The binder covers a patch of short helices and connecting loops on a carrier domain-containing protein from Actinomycetes, where hydrophobic side chains lie among charged and small polar ones.

Target sequence: MTACSAQDIQNSCGISNMPNLTEFTELRARIADIWRDLFAEPDMRIEDSDNFFALGASSLLAMRMATAVAEQCGVPLTVLTVAENPTLAGLAEQVRELAAAEGAREVGEL

The starting binder is an antibody Fv: VH: QVQLQESGPGLVKPSETLSLTCTVSGFSAKDNGLHWVRQAPGKGLEWLGVIYLGDNRYYNTPFTSRLTISVDTSKNQFSLKLSSVTAADTAVYYCARVYVYYFSHWGQGTLVTVSS VL: EIVLTQSPDFQSVTPKEKVTITCRASQSDSNRLHWYQQKPDQSPKLLIKHDSTLVSGIPSRFSGSGSGTDFTLTINSLEAEDAATYYCQQSDGVPITFGQGTKLEIK

Predicted complex (target, then binder):
Amino acid sequence: MTACSAQDIQNSCGISNMPNLTEFTELRARIADIWRDLFAEPDMRIEDSDNFFALGASSLLAMRMATAVAEQCGVPLTVLTVAENPTLAGLAEQVRELAAAEGAREVGEL
Amino acid sequence: QVQLQESGPGLVKPSETLSLTCTVSGFSAKDNGLHWVRQAPGKGLEWLGVIYLGDNRYYNTPFTSRLTISVDTSKNQFSLKLSSVTAADTAVYYCARVYVYYFSHWGQGTLVTVSS
Amino acid sequence: EIVLTQSPDFQSVTPKEKVTITCRASQSDSNRLHWYQQKPDQSPKLLIKHDSTLVSGIPSRFSGSGSGTDFTLTINSLEAEDAATYYCQQSDGVPITFGQGTKLEIK
């Protein structure tokens, strides 16, 4: 059994048509990297159940996180979304849903 | 600079309510949470609970029926109330700030003695 | 709940010697085990965060190591000012727990 990266699956491994960019695992990893950057803890392990506010984030840091995630993941994320989905896994799932909705809207127009 | 200072009565009678205040500076109680930890004389550290932004509270299991942690954002203060105290509640009480799961800042602590 | 068991409970030590304190977690860990020093009548002071990261301003004679369930705080050349009680702490979830403490005294 040959394992391929998500990027390789589309073009080189003979398993075409699998979307890679909206997968929960990739979004989770990207959000975790944003959290490490915001907390200035580059080696911190972050678990799915970790809560951004329980980590000691201020409301200002939450606004910066929402901005960074929205920009890096290309989704219309707000501070309210972060407040309602404060765990790593919860936020990643919400971003995945927002990204899927954005992709459907872009394809459906014109 | 971040500072935390506990205050309150040093002596509480059994069966009454222990009540402490933590006054914070260098950060806003409106925008940040706070933890409480205690240490009985000659004993180790015991985490009591936390209040996060707004009304999000989590209490250590032995204290769920007796403990209340609250915040007064206009005074930049947090408070702790522990009801129905006994001599076993005699301890130094600390308020503390958690950052990325570690306690980054501690108050100086205040001793509360539960005695008749 | 994760139980942290420190060893030893007490150790009498000579200056300039190497001291090793262990902390064993009841469950497999992440890099979220932290070490504190507490001197008499003082609040705890963070020494090591996230298993092995030395906190800024803490002397380099202190180091942390370990992973999984077994962690070690090392003082490579003990100084008299290091007489204190040392605690490990984890926070992989609530409740936050501490080890029972290790008291170091100078001979």

Binder residues are marked HC (heavy chain) or LC (light chain) and numbered sequentially along each chain; unmarked residues belong to the target. All structures and outcomes are computed predictions, untested by experiment. Each trial modifies the parent, the best design so far, and is compared with it.

Trial 1 makes HC Asp31→Arg + HC Tyr99→Lys. The aspartate hydrogen-bonds to Ser59, while the tyrosine lies against Phe39 and bonds to its backbone. Predicted affinity decreases. No reliable pose emerges, so the cause is uncertain, though lysine probably cannot reproduce the ring's packing.

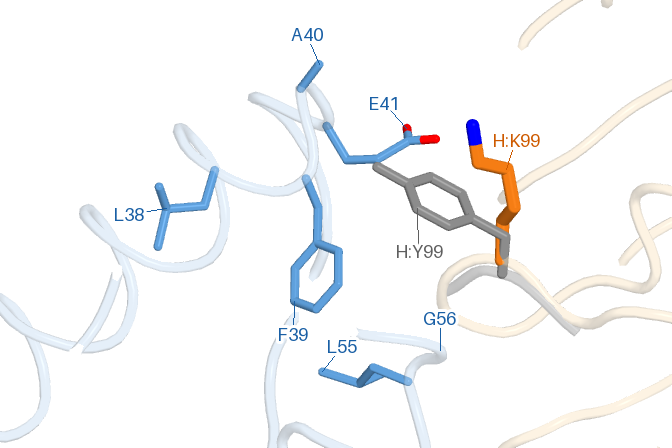
HC Tyr99→Lys overlaid on the parent's pose, with the old side chain gray, the new one orange and target residues, including Phe39 and Glu41, blue. Each close-up shows one of several predicted models, with close polar atoms joined by dashes; the text goes by what most predictions agree on, which may be fewer bonds.

Trial 2 makes LC Asn31→Val + LC Pro95→Leu. The asparagine only grazes Asp43, and the proline has no lasting target contact. Predicted affinity increases greatly, and this variant becomes the parent. The backbone of LC Val31 bonds to Arg45, and HC Tyr99 and HC Tyr102 settle against Glu41, although HC Asp31 loses its backbone bond to Ser59. LC Leu95 makes no steady contact, so the pair may act indirectly, through loop shape.

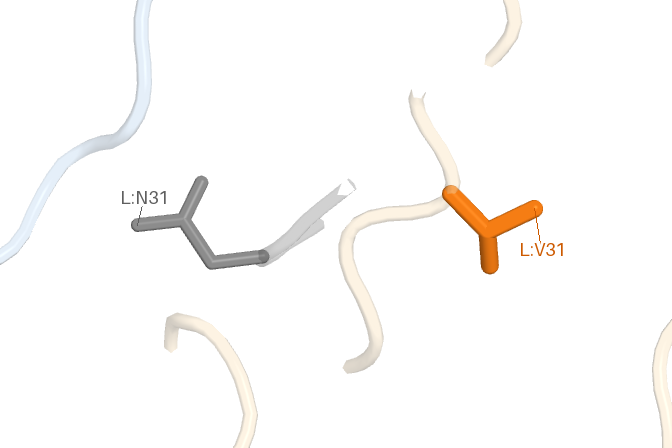
LC Asn31→Val, with the earlier binder overlaid on the new pose and no target residue near enough to show.

In trial 3, HC Asp31→Ser + HC Tyr52→Thr + HC Tyr99→Phe alters residues touching Ser58 and Ser59, Phe53 and Ala54, and Phe39 and Glu41, respectively. The set is predicted to be strongly deleterious, and the binder cannot be placed with confidence. Phenylalanine lacks the hydroxyl that presumably bonds to the Phe39 backbone, one possible cost among several.

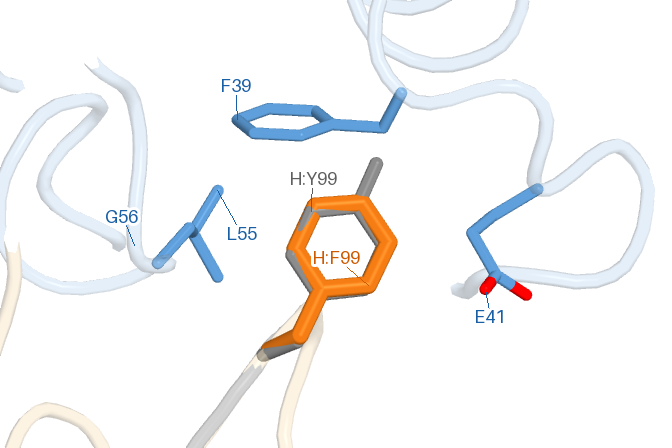
HC Tyr99→Phe overlaid on the parent's pose near target Phe39 and Glu41.

Trial 4 combines HC Leu53→Trp + LC Asp92→His. The leucine rests on Phe53; the aspartate has no stable target partner. The pair is computed to be unfavorable. Tryptophan keeps Phe53 and reaches Ser59 and Ala83, but HC Tyr99 and HC Tyr102 release Glu41, a loss that may outweigh the local gain.

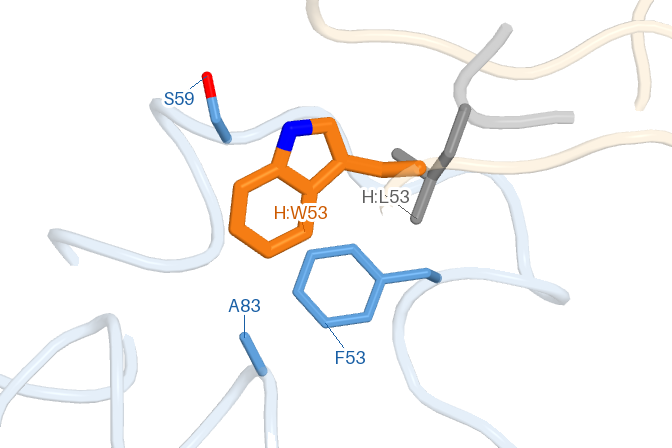
HC Leu53→Trp beside target Phe53, Ser59 and Ala83.

Trial 5 makes HC Tyr99→Ile + HC Tyr101→His + LC Arg32→Asp. HC Tyr99 touches Phe39 and Glu41, HC Tyr101 touches Asp50 and Leu55, and the arginine contacts Arg45 and forms a salt bridge with Asp50. Predicted affinity decreases. In a shifted pose, histidine still bonds to Asp50 and the new aspartate pairs with Arg45, but isoleucine meets only Gly56. Losing Phe39 plausibly contributes.

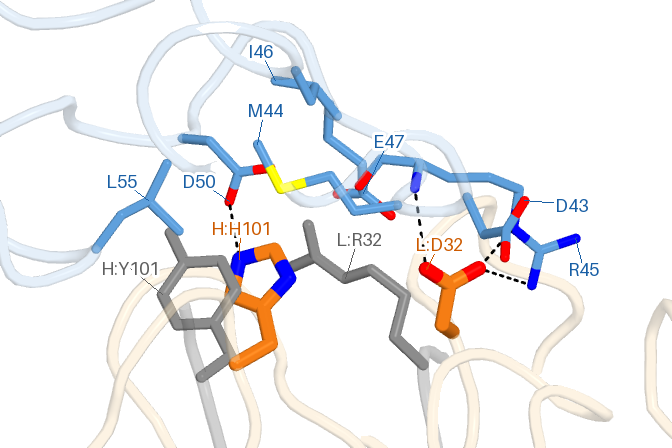
LC Arg32→Asp + HC Tyr101→His near target Arg45, Asp50 and Leu55.

Trial 6 introduces HC Val100→Thr + LC Val31→Asp. HC Val100 nestles among Phe39, Glu41 and Met44 and shares a backbone hydrogen bond with Leu55; LC Val31 bonds to Arg45. The result is computed to be highly unfavorable. Threonine preserves valine's contacts, whereas aspartate loses the Arg45 bond and approaches Asp50. Charge repulsion and a hydroxyl in largely nonpolar surroundings are both possible penalties.

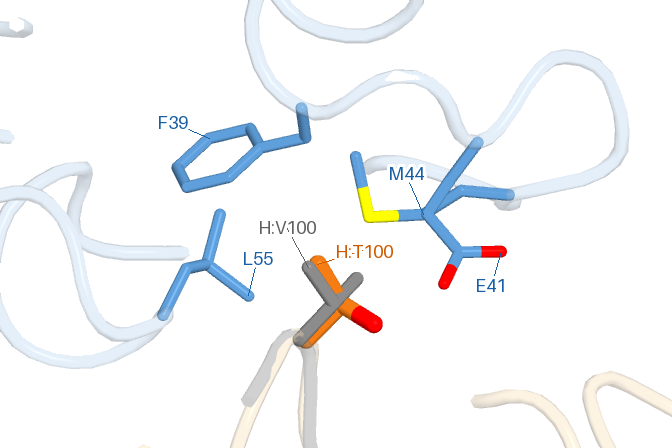
HC Val100→Thr among target Phe39, Glu41, Met44 and Leu55.

In trial 7, HC Tyr99→Asn + LC Thr53→Tyr replaces the ring against Phe39 and a threonine hydrogen-bonded to Asp43. Predicted affinity decreases sharply. Without a trustworthy pose the contacts offer no explanation, though asparagine may be too short to stand in for tyrosine.

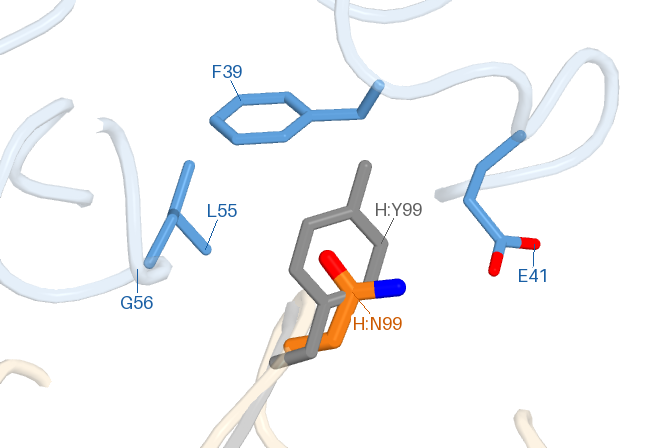
HC Tyr99→Asn with target Phe39, Glu41, Leu55 and Gly56.

Trial 8 makes LC Ser91→Leu + LC Asp92→His, at positions lacking steady target contact. The pair is predicted to be beneficial and is carried forward. The new residues merely brush Ala54 and Ser49, respectively. Elsewhere, some packing is lost, but HC Tyr52 bonds to Asn51, HC Val98 meets Leu55 and HC Asp31 regains its backbone bond to Ser59, suggesting an indirect improvement in fit.

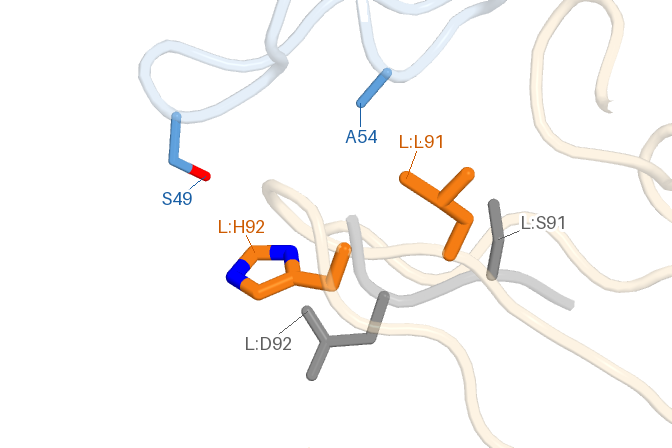
LC Ser91→Leu + LC Asp92→His near target Ser49 and Ala54.

Trial 9 combines HC Tyr99→Val + LC Ser30→Met + LC Arg32→Gln. The tyrosine holds Phe39, the serine bonds to Glu47, and the arginine engages Arg45 and Asp50. A large decrease in predicted affinity follows. Glutamine keeps Arg45, but the Phe39 contacts, Glu47 hydrogen bond and Asp50 salt bridge disappear. Valine and methionine scarcely reach the target and probably offer little compensation.

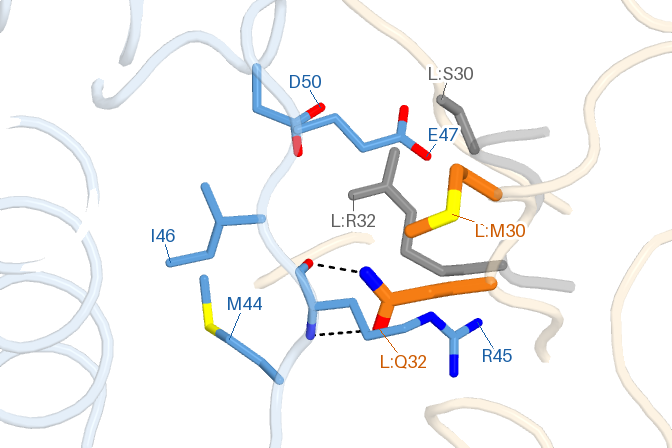
LC Arg32→Gln + LC Ser30→Met beside target Arg45, Glu47 and Asp50.

Trial 10 makes HC Val100→Gln + LC Gly93→Ala. The valine sits against Phe39, Glu41 and Met44, while the glycine skims Ser49, Asp50, Asn51 and Ala54. These replacements are predicted to be severely deleterious. No dependable pose results; since both residues grow, crowding is one possibility.

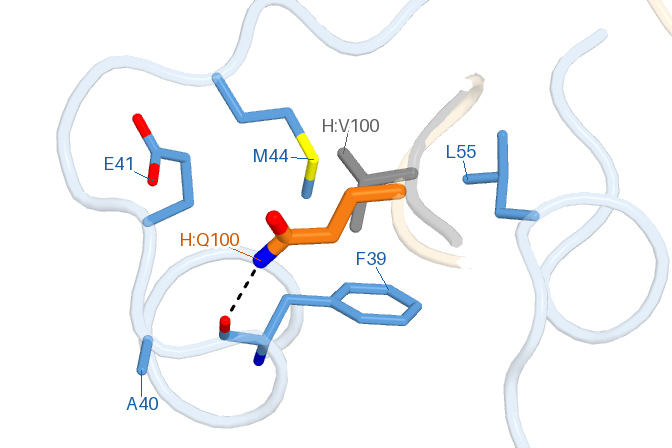
HC Val100→Gln with target Phe39, Glu41, Met44 and Leu55.

Trial 11 introduces HC Leu53→Ile + HC Tyr99→Leu + LC Val94→Met. In the parent, the leucine contacts Phe53, Ser59 and Ala83, the tyrosine Phe39, and the valine Asn51 and Ala54. Predicted affinity decreases markedly. Methionine retains valine's partners, but isoleucine loses Ala83 and HC Leu99 loses Phe39. An aliphatic side chain again appears unable to replace tyrosine's combination of ring and hydroxyl.

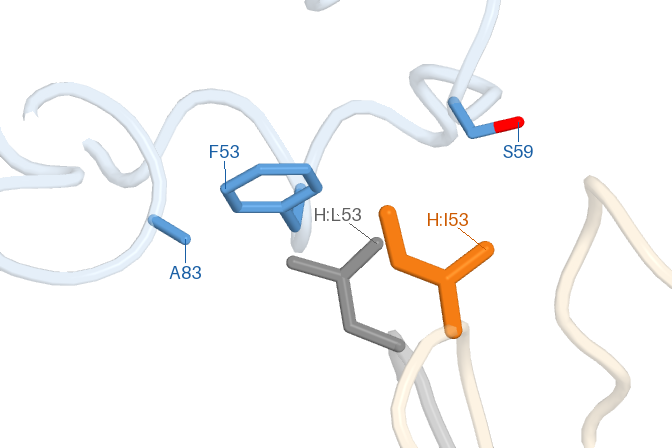
HC Leu53→Ile beside target Phe53, Ser59 and Ala83.

In trial 12, HC Tyr52→Met + LC Leu91→Trp changes a tyrosine that bonds to Asn51 and leans on Phe53, and a leucine grazing Ala54. The combination is computed to be very unfavorable. Both new side chains press on Ala54, while the tyrosine's contacts vanish and LC Val94 loses Asn51 and Ala54. The bulky indole may displace its neighbors.

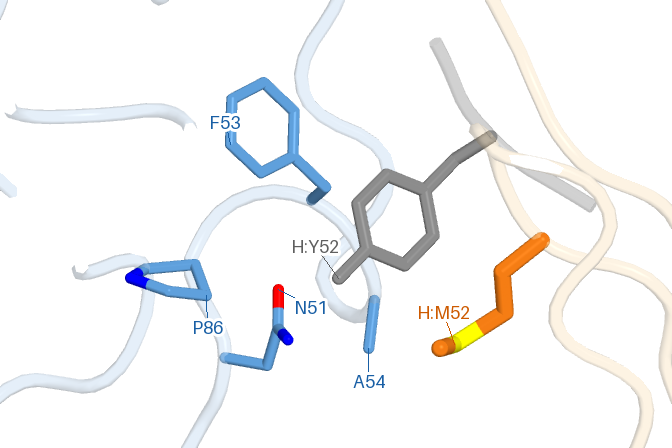
HC Tyr52→Met near target Asn51, Phe53 and Ala54.

Trial 13 makes HC Val98→Leu + HC Tyr101→Lys. Both original residues touch Leu55; the tyrosine also contacts Met44 and bonds to Asp50 and the Arg45 backbone. Predicted affinity decreases steeply. Leu55 stays covered and lysine pairs with Asp50, but it misses Met44, and LC Arg32 loses its bonds to Asp50 and Arg45. The new charge may compete with an existing salt bridge.

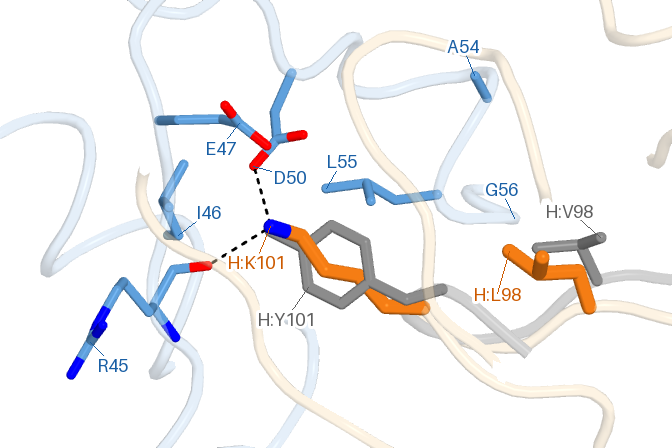
HC Tyr101→Lys + HC Val98→Leu near target Arg45, Asp50 and Leu55.

Trial 14, HC Tyr101→Arg + HC Tyr102→Ala, replaces the same tyrosine and a neighbor with no persistent target contact in this parent. The pair is predicted to be deleterious. Like lysine, the new arginine pairs with Asp50 and misses Met44, while LC Arg32 loses its salt bridge, again suggesting competition.

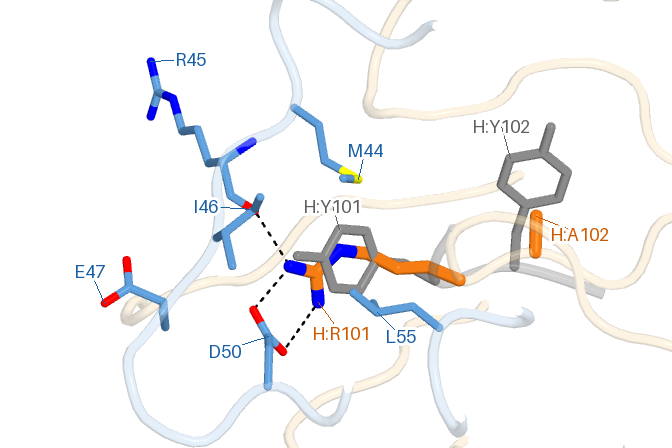
HC Tyr101→Arg + HC Tyr102→Ala with target Met44, Arg45, Asp50 and Leu55.

Trial 15 combines HC Tyr52→Leu + HC Leu53→Trp + LC Arg32→Glu. The tyrosine contacts Asn51 and Phe53, the leucine touches Phe53, Ser59 and Ala83, and the arginine pairs with Asp50 while lying beside the like-charged Arg45. Predicted affinity increases, giving a new parent. HC Leu52 covers Phe53 and Ala54, HC Trp53 spans Phe53, Ser59 and Val79, and LC Glu32 forms a salt bridge with Arg45. Turning repulsion into attraction may help, but the same tryptophan and a similar charge reversal appeared in unfavorable trials 4 and 5, so context probably matters.

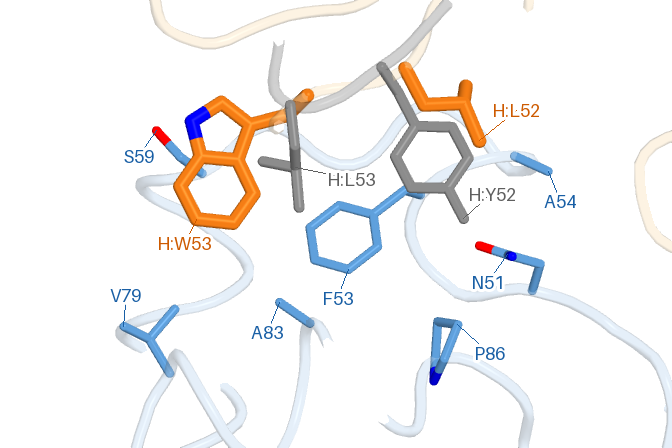
HC Leu53→Trp + HC Tyr52→Leu near target Phe53, Ala54, Ser59 and Val79.

Trial 16 makes HC Tyr101→Arg + LC Glu32→Arg. The tyrosine touches Met44, Arg45, Asp50 and Leu55, and the glutamate pairs with Arg45. The change is computed to be unfavorable. HC Arg101 gains a salt bridge to Asp50 but lacks the Met44 contact, and LC Arg32 returns a positive charge beside Arg45, where repulsion is likely.

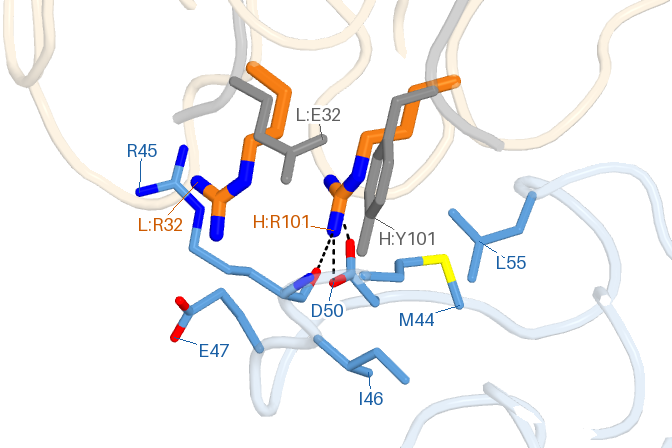
HC Tyr101→Arg + LC Glu32→Arg near target Met44, Arg45 and Asp50.

The best design is that of trial 15, with predicted affinity far above the start. It carries HC Tyr52→Leu + HC Leu53→Trp + LC Asn31→Val + LC Arg32→Glu + LC Ser91→Leu + LC Asp92→His + LC Pro95→Leu.

Final sequence: VH: QVQLQESGPGLVKPSETLSLTCTVSGFSAKDNGLHWVRQAPGKGLEWLGVILWGDNRYYNTPFTSRLTISVDTSKNQFSLKLSSVTAADTAVYYCARVYVYYFSHWGQGTLVTVSS VL: EIVLTQSPDFQSVTPKEKVTITCRASQSDSVELHWYQQKPDQSPKLLIKHDSTLVSGIPSRFSGSGSGTDFTLTINSLEAEDAATYYCQQLHGVLITFGQGTKLEIK

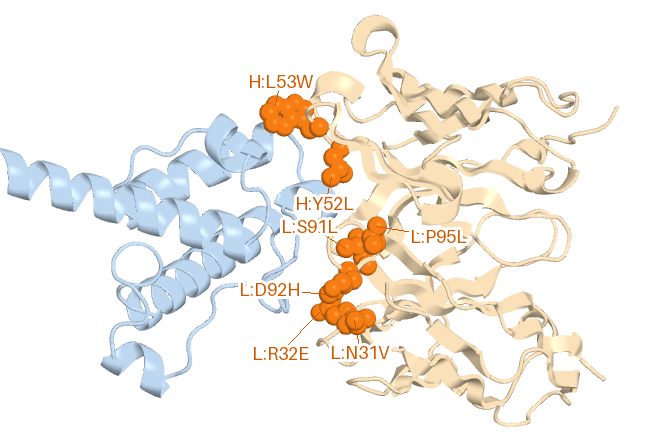
The final complex, with the target pale blue, the binder pale orange and side chains that differ from the start as orange spheres.

The predictions favor an interface centered on the third heavy-chain binding loop: tyrosine at HC 99 for Phe39 and its backbone, compact nonpolar valine at HC 100 between Phe39 and Met44, and tyrosine at HC 101 to cover Met44 and Leu55 while bonding to Arg45 and Asp50. Every variant altering these positions lowers predicted affinity, although replacements always come in groups, so individual contributions remain inferences.

Around this center, the predictions favor hydrophobic leucine and tryptophan at HC 52 and HC 53 over Phe53, together with glutamate at LC 32 facing Arg45. HC Asp31 and LC Ser30 supply hydrogen bonds to Ser59 and Glu47, and nonpolar residues at LC 31, LC 91 and LC 95 may help indirectly. They disfavor combinations that put a positive charge at HC 101, a polar side chain at HC 100, an acid at LC 31 near Asp50, or a bulky ring at LC 91.